Designing an antibody Fv against a Metallibacterium RNA methyltransferase

The target is an RNA methyltransferase from Metallibacterium, possibly a single domain of it: MCLGIPMQVVHGDEWSALCLADGSQRRVHMALVGAQDAGTWLLVQQDTAREVLSAAQAREIKQALAGVAAALRGETDLARYFGDLGSAPPRAPGH

The starting Fv, with each chain numbered sequentially, is: VH: QVQLVQSGAEVKKPGSSVKVSCKASGYTITDYAIEWVRQAPGQGLEWMGIIDIDLDFTDYNQRFKGRVTITADESTSTAYMELSSLRSEDTAVYYCARSEVNKLLRLDLWGQGTLVTVSS VL: DIVMTQTPLSLSVTPGQPASISCRSSQSVPEVLGKNLLHWYLQKPGQSPQLLIYEASNRFSGVPDRFSGSGSGTDFTLKISRVEAEDVGVYYCMQNSSSQSTFGQGTKLEIK

Co-folded model of the target and the binder:
Amino acid sequence: MCLGIPMQVVHGDEWSALCLADGSQRRVHMALVGAQDAGTWLLVQQDTAREVLSAAQAREIKQALAGVAAALRGETDLARYFGDLGSAPPRAPGH
Amino acid sequence: QVQLVQSGAEVKKPGSSVKVSCKASGYTITDYAIEWVRQAPGQGLEWMGIIDIDLDFTDYNQRFKGRVTITADESTSTAYMELSSLRSEDTAVYYCARSEVNKLLRLDLWGQGTLVTVSS
Amino acid sequence: DIVMTQTPLSLSVTPGQPASISCRSSQSVPEVLGKNLLHWYLQKPGQSPQLLIYEASNRFSGVPDRFSGSGSGTDFTLKISRVEAEDVGVYYCMQNSSSQSTFGQGTKLEIK
């Protein structure tokens, strides 16, 4: 199950649109939400717009995702998760 | 070199149609949109419409009420604008321009323009 | 639908003096990732238009730093800190929204 991310519409119609998020771009399927004006925020999951977001909702979701990313960076000792694997599992090599 | 080269000037009678071509070279036409803009003598720029081949998307200025049709042929890297039911008011220079869709539709490359004269 | 109103429509400037051109939109110009879908173009005499300022405030490649843009929402400004003879032409703002993309009327800059 992939997380949805907020993206903004640049242009398109009721079937597909170009959307942007943080310097990345996607061709997004629009059938569930229909045509949307430029600047509209969408919740995009697996290249599909699931719902229209308000600017406030988009901001909240972006903050939550940034918080998760920061938490993962705060655990910068990846060895704590996976040894030094980037990396090796916590067990001796089989062999 | 990256360029847009348009077809030559045309003289048309009222009631006929004109089809202006815009050939892209030096870049992949499906990576960008093409927009059409016209300019009547001594007047400002007027947006006519857009085609984005990758999205299979076209849109038009409603002022033309279906008289304009924008198409593209990916195999020849050529976009076309056809304006039907011509009137003397349609006398203008017609431009095609490349639109960087992922860079917020800036028109960073323009064709040389095509003068279309409609005279009775 | 969306009207872009430029003021002034004509501007006559002594070389070396500043110039300022206003572009006002009848509706708020869309923003994507905090960037305005508003661009400025210059059409020099006898030439095709050329991109000057993109996203309201960024100079396009090769544009001198005496050109600057600012604004958001409905009010945008293009400034030239010191006008030179090569700046002669017609300046257009353009907002982008699908079937409602529109140019301002243009501002003709002349040297007096």

All structures and outcomes described here are a model's predictions, and none has been verified by experiment.

1. What does heavy-chain Leu55Asp do? In CDR-H2, Leu55 rests against target Ser16, Ala17 and Arg27 and makes a backbone hydrogen bond to Ser16. Predicted affinity rises, and this mutant becomes the incumbent, the design on which further replacements are made. Asp55 gives up the leucine's contacts for a salt bridge with target Arg27. Heavy-chain Asp52 also pairs with that arginine, while heavy-chain Asp54 loses its backbone bond to it. Matching the positive charge probably outweighs the lost packing.

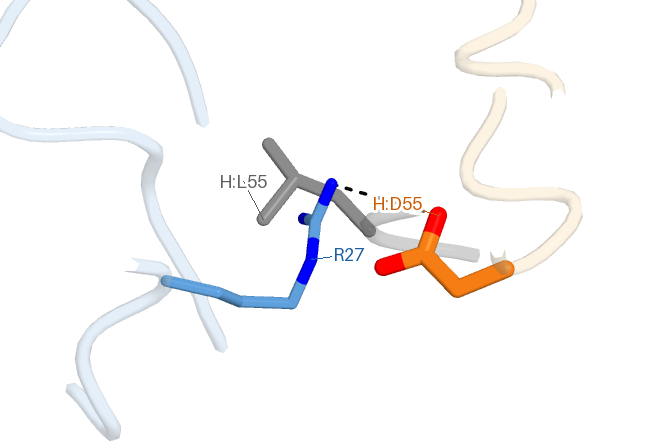
Heavy-chain Leu55Asp is shown near target Arg27, with the old binder laid onto the new pose, the old side chain gray, the new one orange and the target residue blue. Each close-up shows one of several predicted models, with close polar atoms joined by dashes; a bond that most other predictions lack is treated as absent in the text.

2. How do heavy-chain Asn102Gln and light-chain Val32Tyr and Leu33Trp fare together? Asn102, in CDR-H3, hydrogen-bonds to target Gln25. In CDR-L1, Val32 sits against target Gln8, Val10 and Leu20, while Leu33 touches target Leu20 and Ala21 and has a backbone bond to Gln8. The mutant ranks far lower than the incumbent and cannot be placed reliably on the target. Two large rings may crowd the target's strands, but the effects of the three replacements cannot be separated.

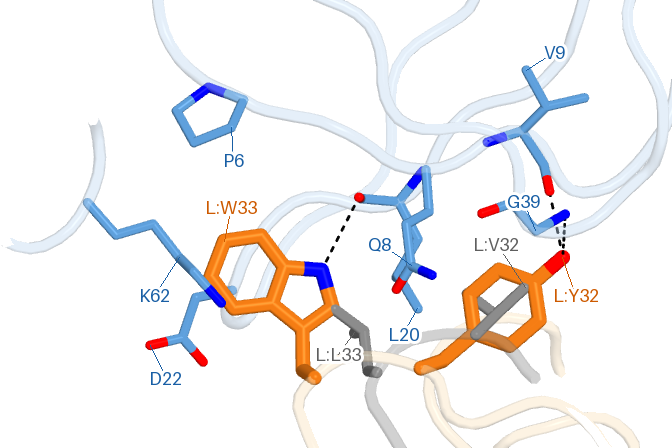
Light-chain Leu33Trp and Val32Tyr are shown with target residues including Gln8, Leu20 and Asp22.

3. What about light-chain Val32His alone? The valine lies against target Gln8, Val10 and Leu20. Predicted affinity falls sharply, and no dependable bound structure emerges. A larger, polar ring is probably a poor match for the aliphatic side chains of target Val10 and Leu20.

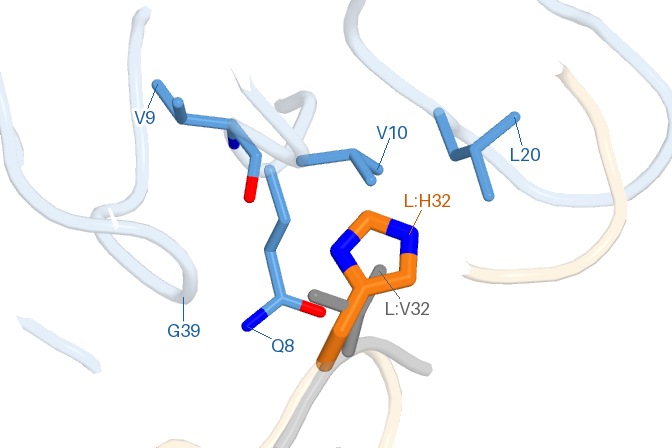
Light-chain Val32His is laid onto the incumbent's pose near target Gln8, Val10 and Leu20.

4. What follows from light-chain Ser97Leu? This CDR-L3 serine only grazes target Ala38. The mutant is expected to be a weaker binder. Leucine makes no more of that contact, and light-chain Val32 loses its packing against target Val10, so the added bulk may disturb the neighbouring loop.

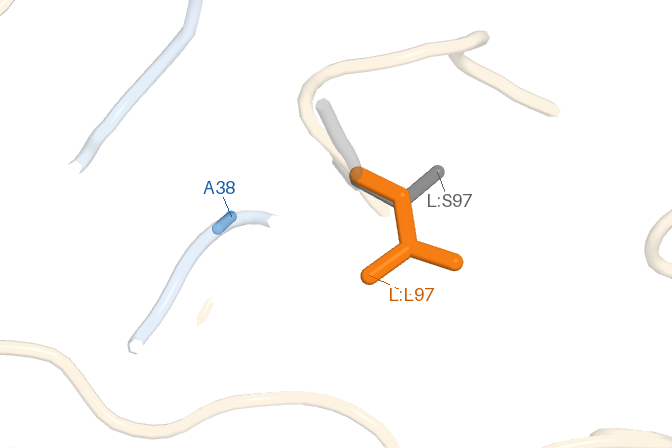
Light-chain Ser97Leu is shown with target Ala38.

5. How does heavy-chain Asp52Leu compare? This CDR-H2 aspartate hydrogen-bonds to target His11 and forms a salt bridge with Arg27. Predicted affinity is lower. Leu52 settles against target Leu18, as do heavy-chain Asp55 and Phe57, but the hydrogen bond and the salt bridges to target Arg27, including that from Asp55, disappear. In this mutant the new packing apparently fails to repay those losses.

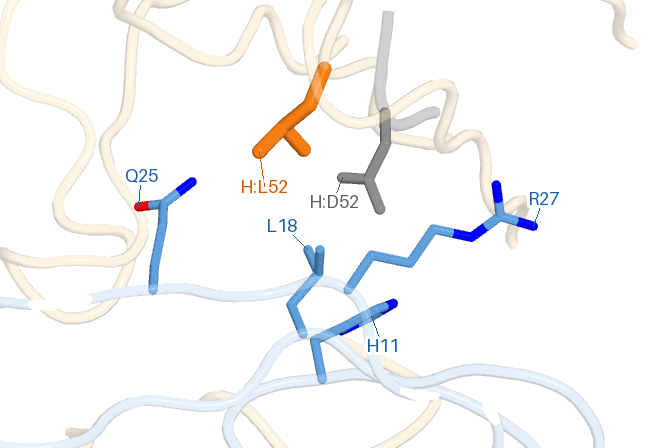
Heavy-chain Asp52Leu is shown with target His11, Leu18, Gln25 and Arg27.

6. What happens with heavy-chain Asp59Glu plus light-chain Val32Ala and Ser99Leu? Asp59, in CDR-H2, brushes target Gly12, Val32 contacts target Gln8, Val10 and Leu20, and Ser99, in CDR-L3, has no regular partner. Predicted affinity falls steeply, leaving the binding geometry uncertain. Alanine may be too small to cover the valine's patch, although the other replacements could contribute.

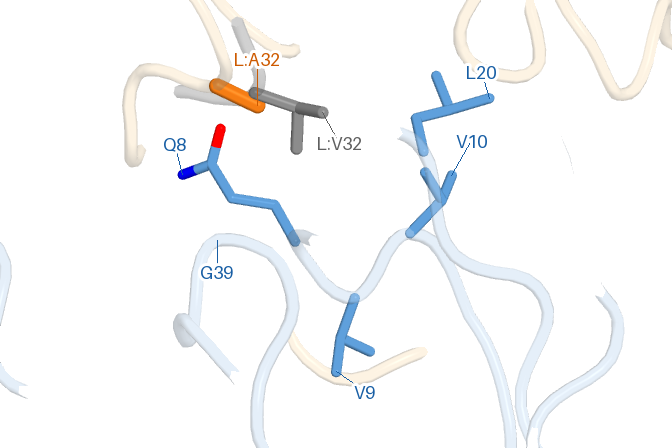
Light-chain Val32Ala is laid onto the incumbent's pose near target Gln8, Val10 and Leu20.

7. What do light-chain Leu33Ile, Leu37Ile and Asn96Glu do together? Leu33 lies on target Leu20 and Ala21, while Leu37 in CDR-L1 and Asn96 in CDR-L3 just reach target Ala38. The mutant ranks lower. Ile33 keeps the backbone bond to target Gln8 but loses the packing, and Ile37 and Glu96 make only faint contacts. Heavy-chain Asp52 also trades target His11 and Arg27 for a hydrogen bond to Gln25. Isoleucine's earlier branch may fit position 33 less well, but no single replacement can be blamed.

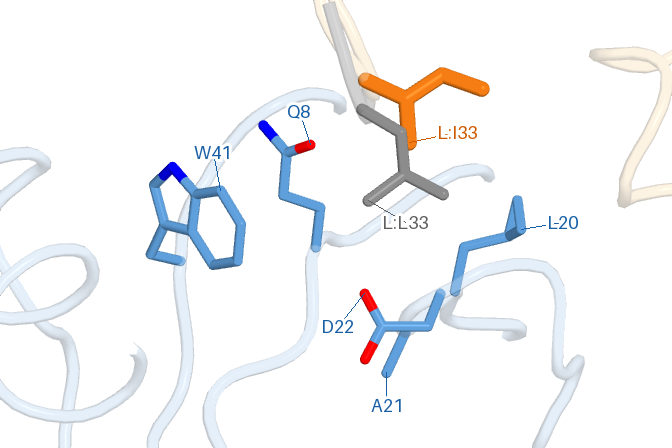
Light-chain Leu33Ile is shown with target residues including Gln8, Leu20 and Ala21.

8. How does heavy-chain Ile50Val fare alongside light-chain Val32Pro and Ser99Arg? Ile50, in CDR-H2, leans on target His11, Val32 meets target Gln8, Val10 and Leu20, and Ser99 makes no lasting contact. The mutant is expected to be a much weaker binder, and its position on the target is unresolved. Proline could distort a stretch of CDR-L1 that makes backbone bonds to target Gln8, though its effect is not isolated.

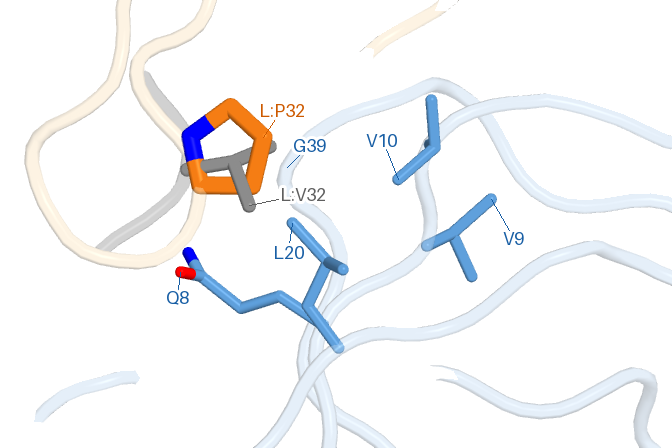
Light-chain Val32Pro is shown with target residues including Gln8, Val10 and Leu20.

9. What is the effect of heavy-chain Phe57Gln? This CDR-H2 ring lies across target His11, Gly12 and Asp13. Predicted affinity falls. Glutamine leaves that stretch for target Arg27, and heavy-chain Asp59 now sits close to the like-charged target Asp13. A broad aromatic face probably covers this surface better than a flexible amide does.

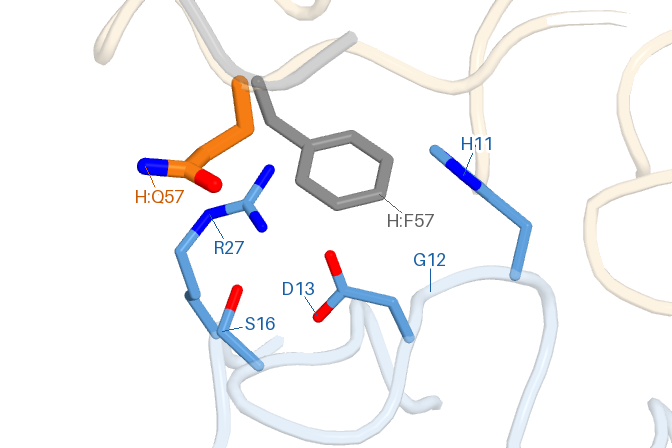
Heavy-chain Phe57Gln is shown with target His11, Gly12, Asp13, Ser16 and Arg27.

10. What does light-chain Leu37Asp change? The leucine has only a glancing contact with target Ala38. The mutant ranks far lower, with no trustworthy bound arrangement. So slight a contact does not explain the result. Leucine may support CDR-L1, or a carboxylate may be costly beside the nonpolar target Val10 and Ala38.

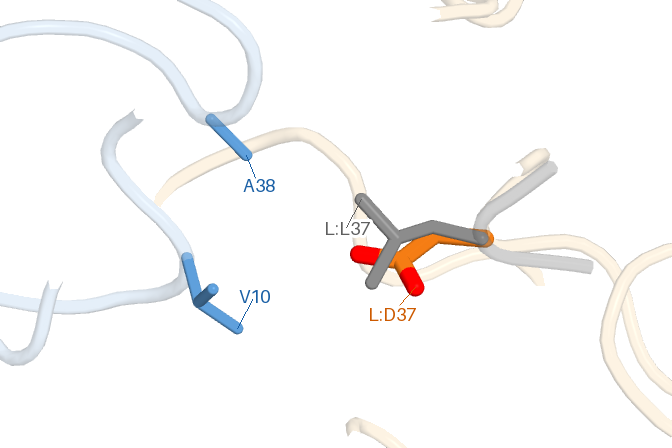
Light-chain Leu37Asp is laid onto the incumbent's pose near target Val10 and Ala38.

11. How does light-chain Ser98Val compare? This CDR-L3 serine hydrogen-bonds to the target backbone at Gly12 and Gln36 and touches Asp37. Predicted affinity is lower. Valine still touches target Asp37 but has no hydroxyl, and the loss of the hydrogen bonds is the likely cost.

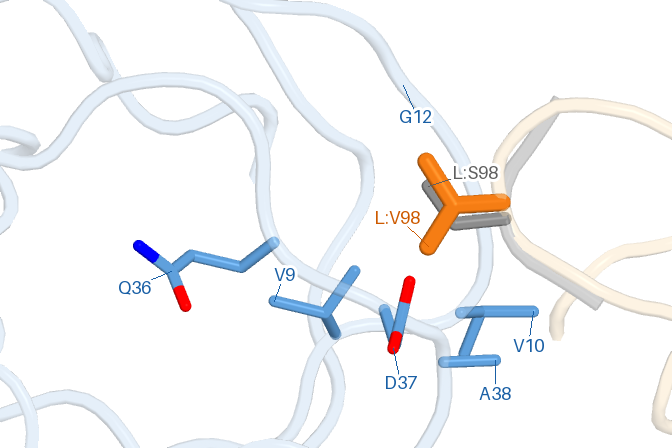
Light-chain Ser98Val is shown with target residues including Gly12, Gln36 and Asp37.

12. What comes of light-chain Val32Asn? The valine nestles among target Gln8, Val10 and Leu20. Predicted affinity falls a long way, and the model settles on no clear complex. Asparagine is close to valine in size, which suggests that nonpolar character and shape matter here as well as bulk.

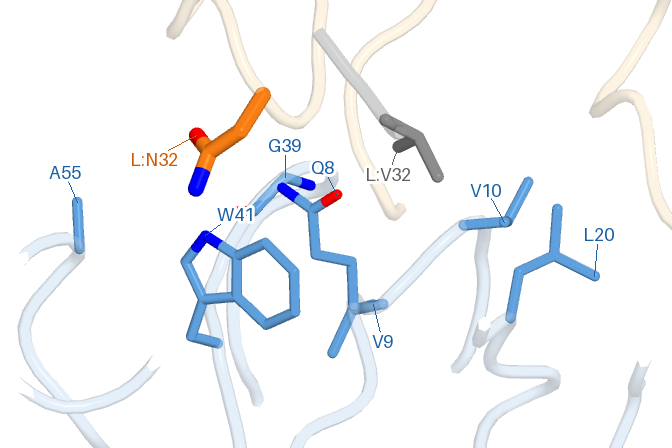
Light-chain Val32Asn is laid onto the incumbent's pose near target Gln8, Val10 and Leu20.

13. What happens with light-chain Asn96Arg? The asparagine makes only a marginal contact with target Ala38. The mutant is expected to be a stronger binder and becomes the incumbent, retaining heavy-chain Leu55Asp. Arginine's contact is just as marginal, so direct contacts do not explain the gain. Longer-range attraction to acidic target residues such as Asp37 is one possibility, consistent with the lower rank of the mutant containing Glu96.

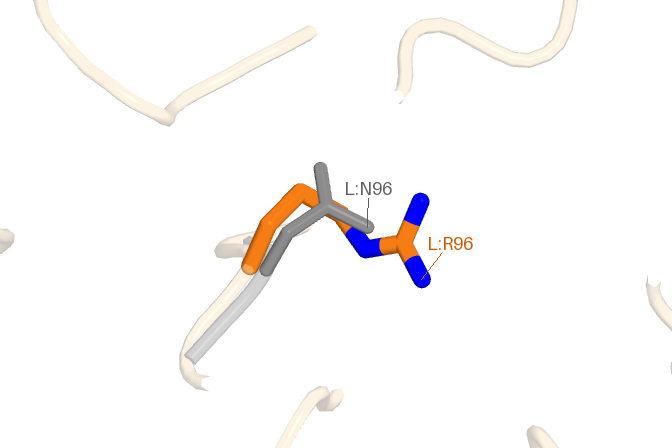
Light-chain Asn96Arg is shown with no target residue close enough to draw.

14. What about heavy-chain Asn102Arg? In the incumbent, this asparagine only skims target Leu20 and Gln25. Predicted affinity is about the same, and the replacement is not kept. Arginine lies more fully against target Gln25, but that contact seems to add little.

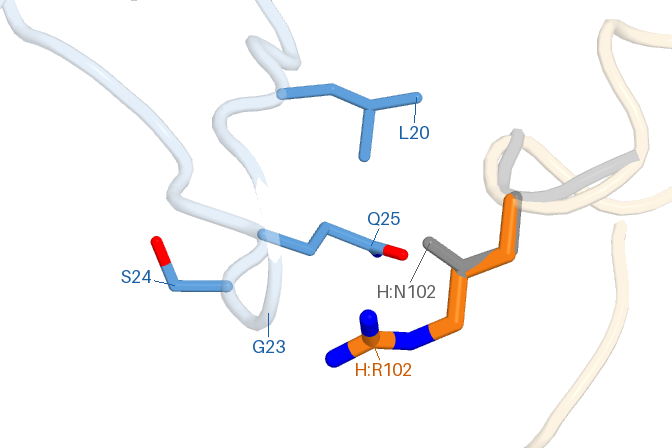
Heavy-chain Asn102Arg is shown with target Leu20, Gly23, Ser24 and Gln25.

15. How does light-chain Asn36Asp fare? This CDR-L1 asparagine has no consistent contact with the target. The mutant ranks about level with the incumbent, which stays. Aspartate finds no partner either, so the position probably lies far enough from the interface to tolerate a charge.

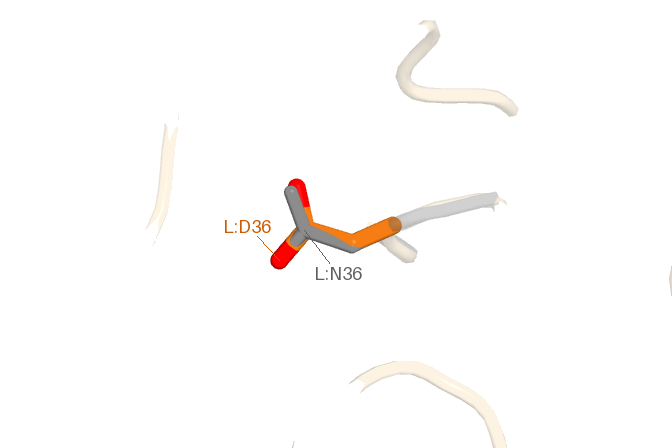
Light-chain Asn36Asp is shown with no target residue near enough to include.

16. What do heavy-chain Phe57His and light-chain Val32Phe and Leu33His do together? Phe57 now touches target His11, Gly12, Asp13 and Arg27, while Val32 and Leu33 between them cover target Gln8, Val10, Leu20 and Ala21. Predicted affinity is far lower, and new contacts cannot be assigned with confidence. Phenylalanine, though nonpolar, may be too large for position 32, but either histidine could also be responsible.

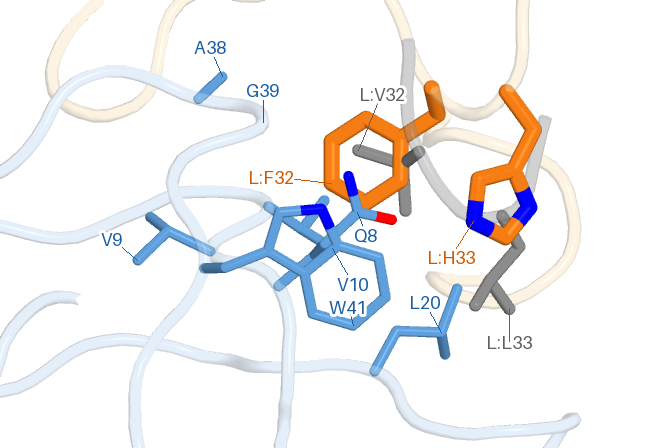
Light-chain Val32Phe and Leu33His are shown with target residues including Gln8, Val10 and Leu20.

17. What is the effect of heavy-chain Leu105Asp? This CDR-H3 leucine presses against target Val10 and His11. The mutant is expected to be a much weaker binder. Asp105 hydrogen-bonds to target His11, and light-chain Ser98 gains contacts with target Gln36 and Asp37, but the leucine's packing is gone. These gains probably cannot offset losing nonpolar cover and placing a charge beside target Val10.

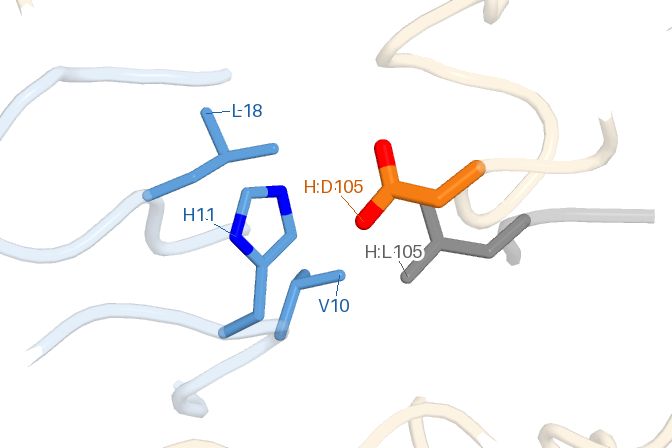
Heavy-chain Leu105Asp is shown with target Val10, His11 and Leu18.

18. How do heavy-chain Ala33Leu, Asp52Ser and Thr58Ile fare together? Ala33 in CDR-H1 and Thr58 in CDR-H2 have no stable target contacts, whereas Asp52 hydrogen-bonds to target His11 and pairs with Arg27. Predicted affinity rises, and the mutant becomes the incumbent. Leu33 grazes target Leu18, Ile58 grazes target Asp13, and Ser52 has no steady partner. Elsewhere in the heavy chain, framework Trp47 meets target His11, Phe57 gains target Ser16 and Leu18 while leaving Gly12, and Asp55 loses its salt bridge to target Arg27. Since Asp52Leu also loses the salt bridges but ranks lower, the smaller serine or its companions may allow more favorable repacking. No one replacement can take the credit.

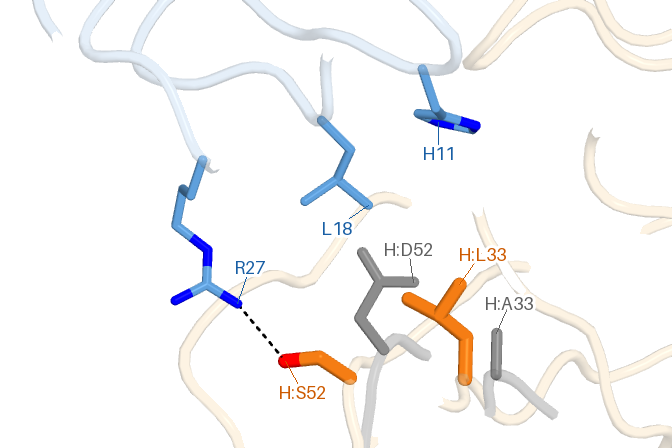
Heavy-chain Asp52Ser and Ala33Leu are shown with target His11, Leu18 and Arg27.

This last incumbent is the best design overall, ranking far higher than the start with a confidently predicted interface. It carries heavy-chain Ala33Leu, Asp52Ser, Leu55Asp and Thr58Ile, and light-chain Asn96Arg.

Its sequence is: VH: QVQLVQSGAEVKKPGSSVKVSCKASGYTITDYLIEWVRQAPGQGLEWMGIISIDDDFIDYNQRFKGRVTITADESTSTAYMELSSLRSEDTAVYYCARSEVNKLLRLDLWGQGTLVTVSS VL: DIVMTQTPLSLSVTPGQPASISCRSSQSVPEVLGKNLLHWYLQKPGQSPQLLIYEASNRFSGVPDRFSGSGSGTDFTLKISRVEAEDVGVYYCMQRSSSQSTFGQGTKLEIK

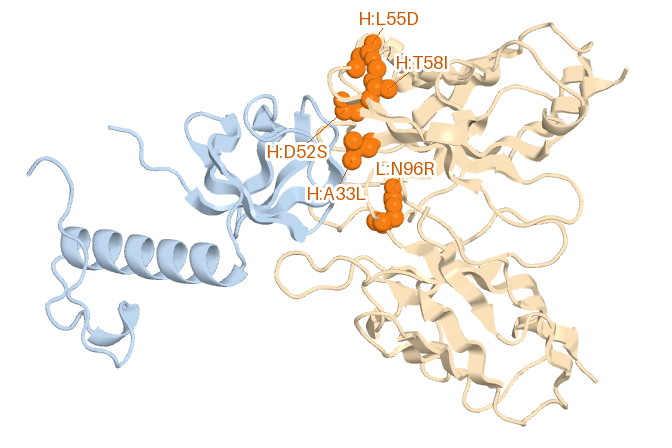
The whole final complex is shown with the target pale blue, the binder pale orange and the side chains that differ from the start as orange spheres.

Against this target, the predictions favor well-fitted nonpolar cover over the strands bearing Val10, His11, Leu18 and Leu20. Light-chain Val32 supplies a compact side chain against target Val10 and Leu20, flanked by light-chain Glu31 and Leu33 with their backbone bonds to target Gln8. Heavy-chain Val101 and Leu105 add aliphatic cover over target Val10, and aromatic heavy-chain Phe57 spans target His11, Ser16 and Leu18. Heavy-chain Trp47, Ile50 and Asp59 also gather around that histidine.

Among polar residues, the predictions favor a small hydrogen-bonding side chain at light-chain 98 and, for unclear reasons, arginine at light-chain 96. Aspartate is preferred to leucine at heavy-chain 55, although the best design does without its salt bridge to target Arg27. Heavy-chain 102 and light-chain 36 tolerate the single replacements tried.

The predictions disfavor replacing light-chain Val32: every mutant that does so ranks far lower, though only histidine and asparagine are tested alone. They also argue against leucine as a lone replacement at heavy-chain 52 or light-chain 97, against glutamine at heavy-chain 57, and strongly against aspartate in place of heavy-chain Leu105 or light-chain Leu37.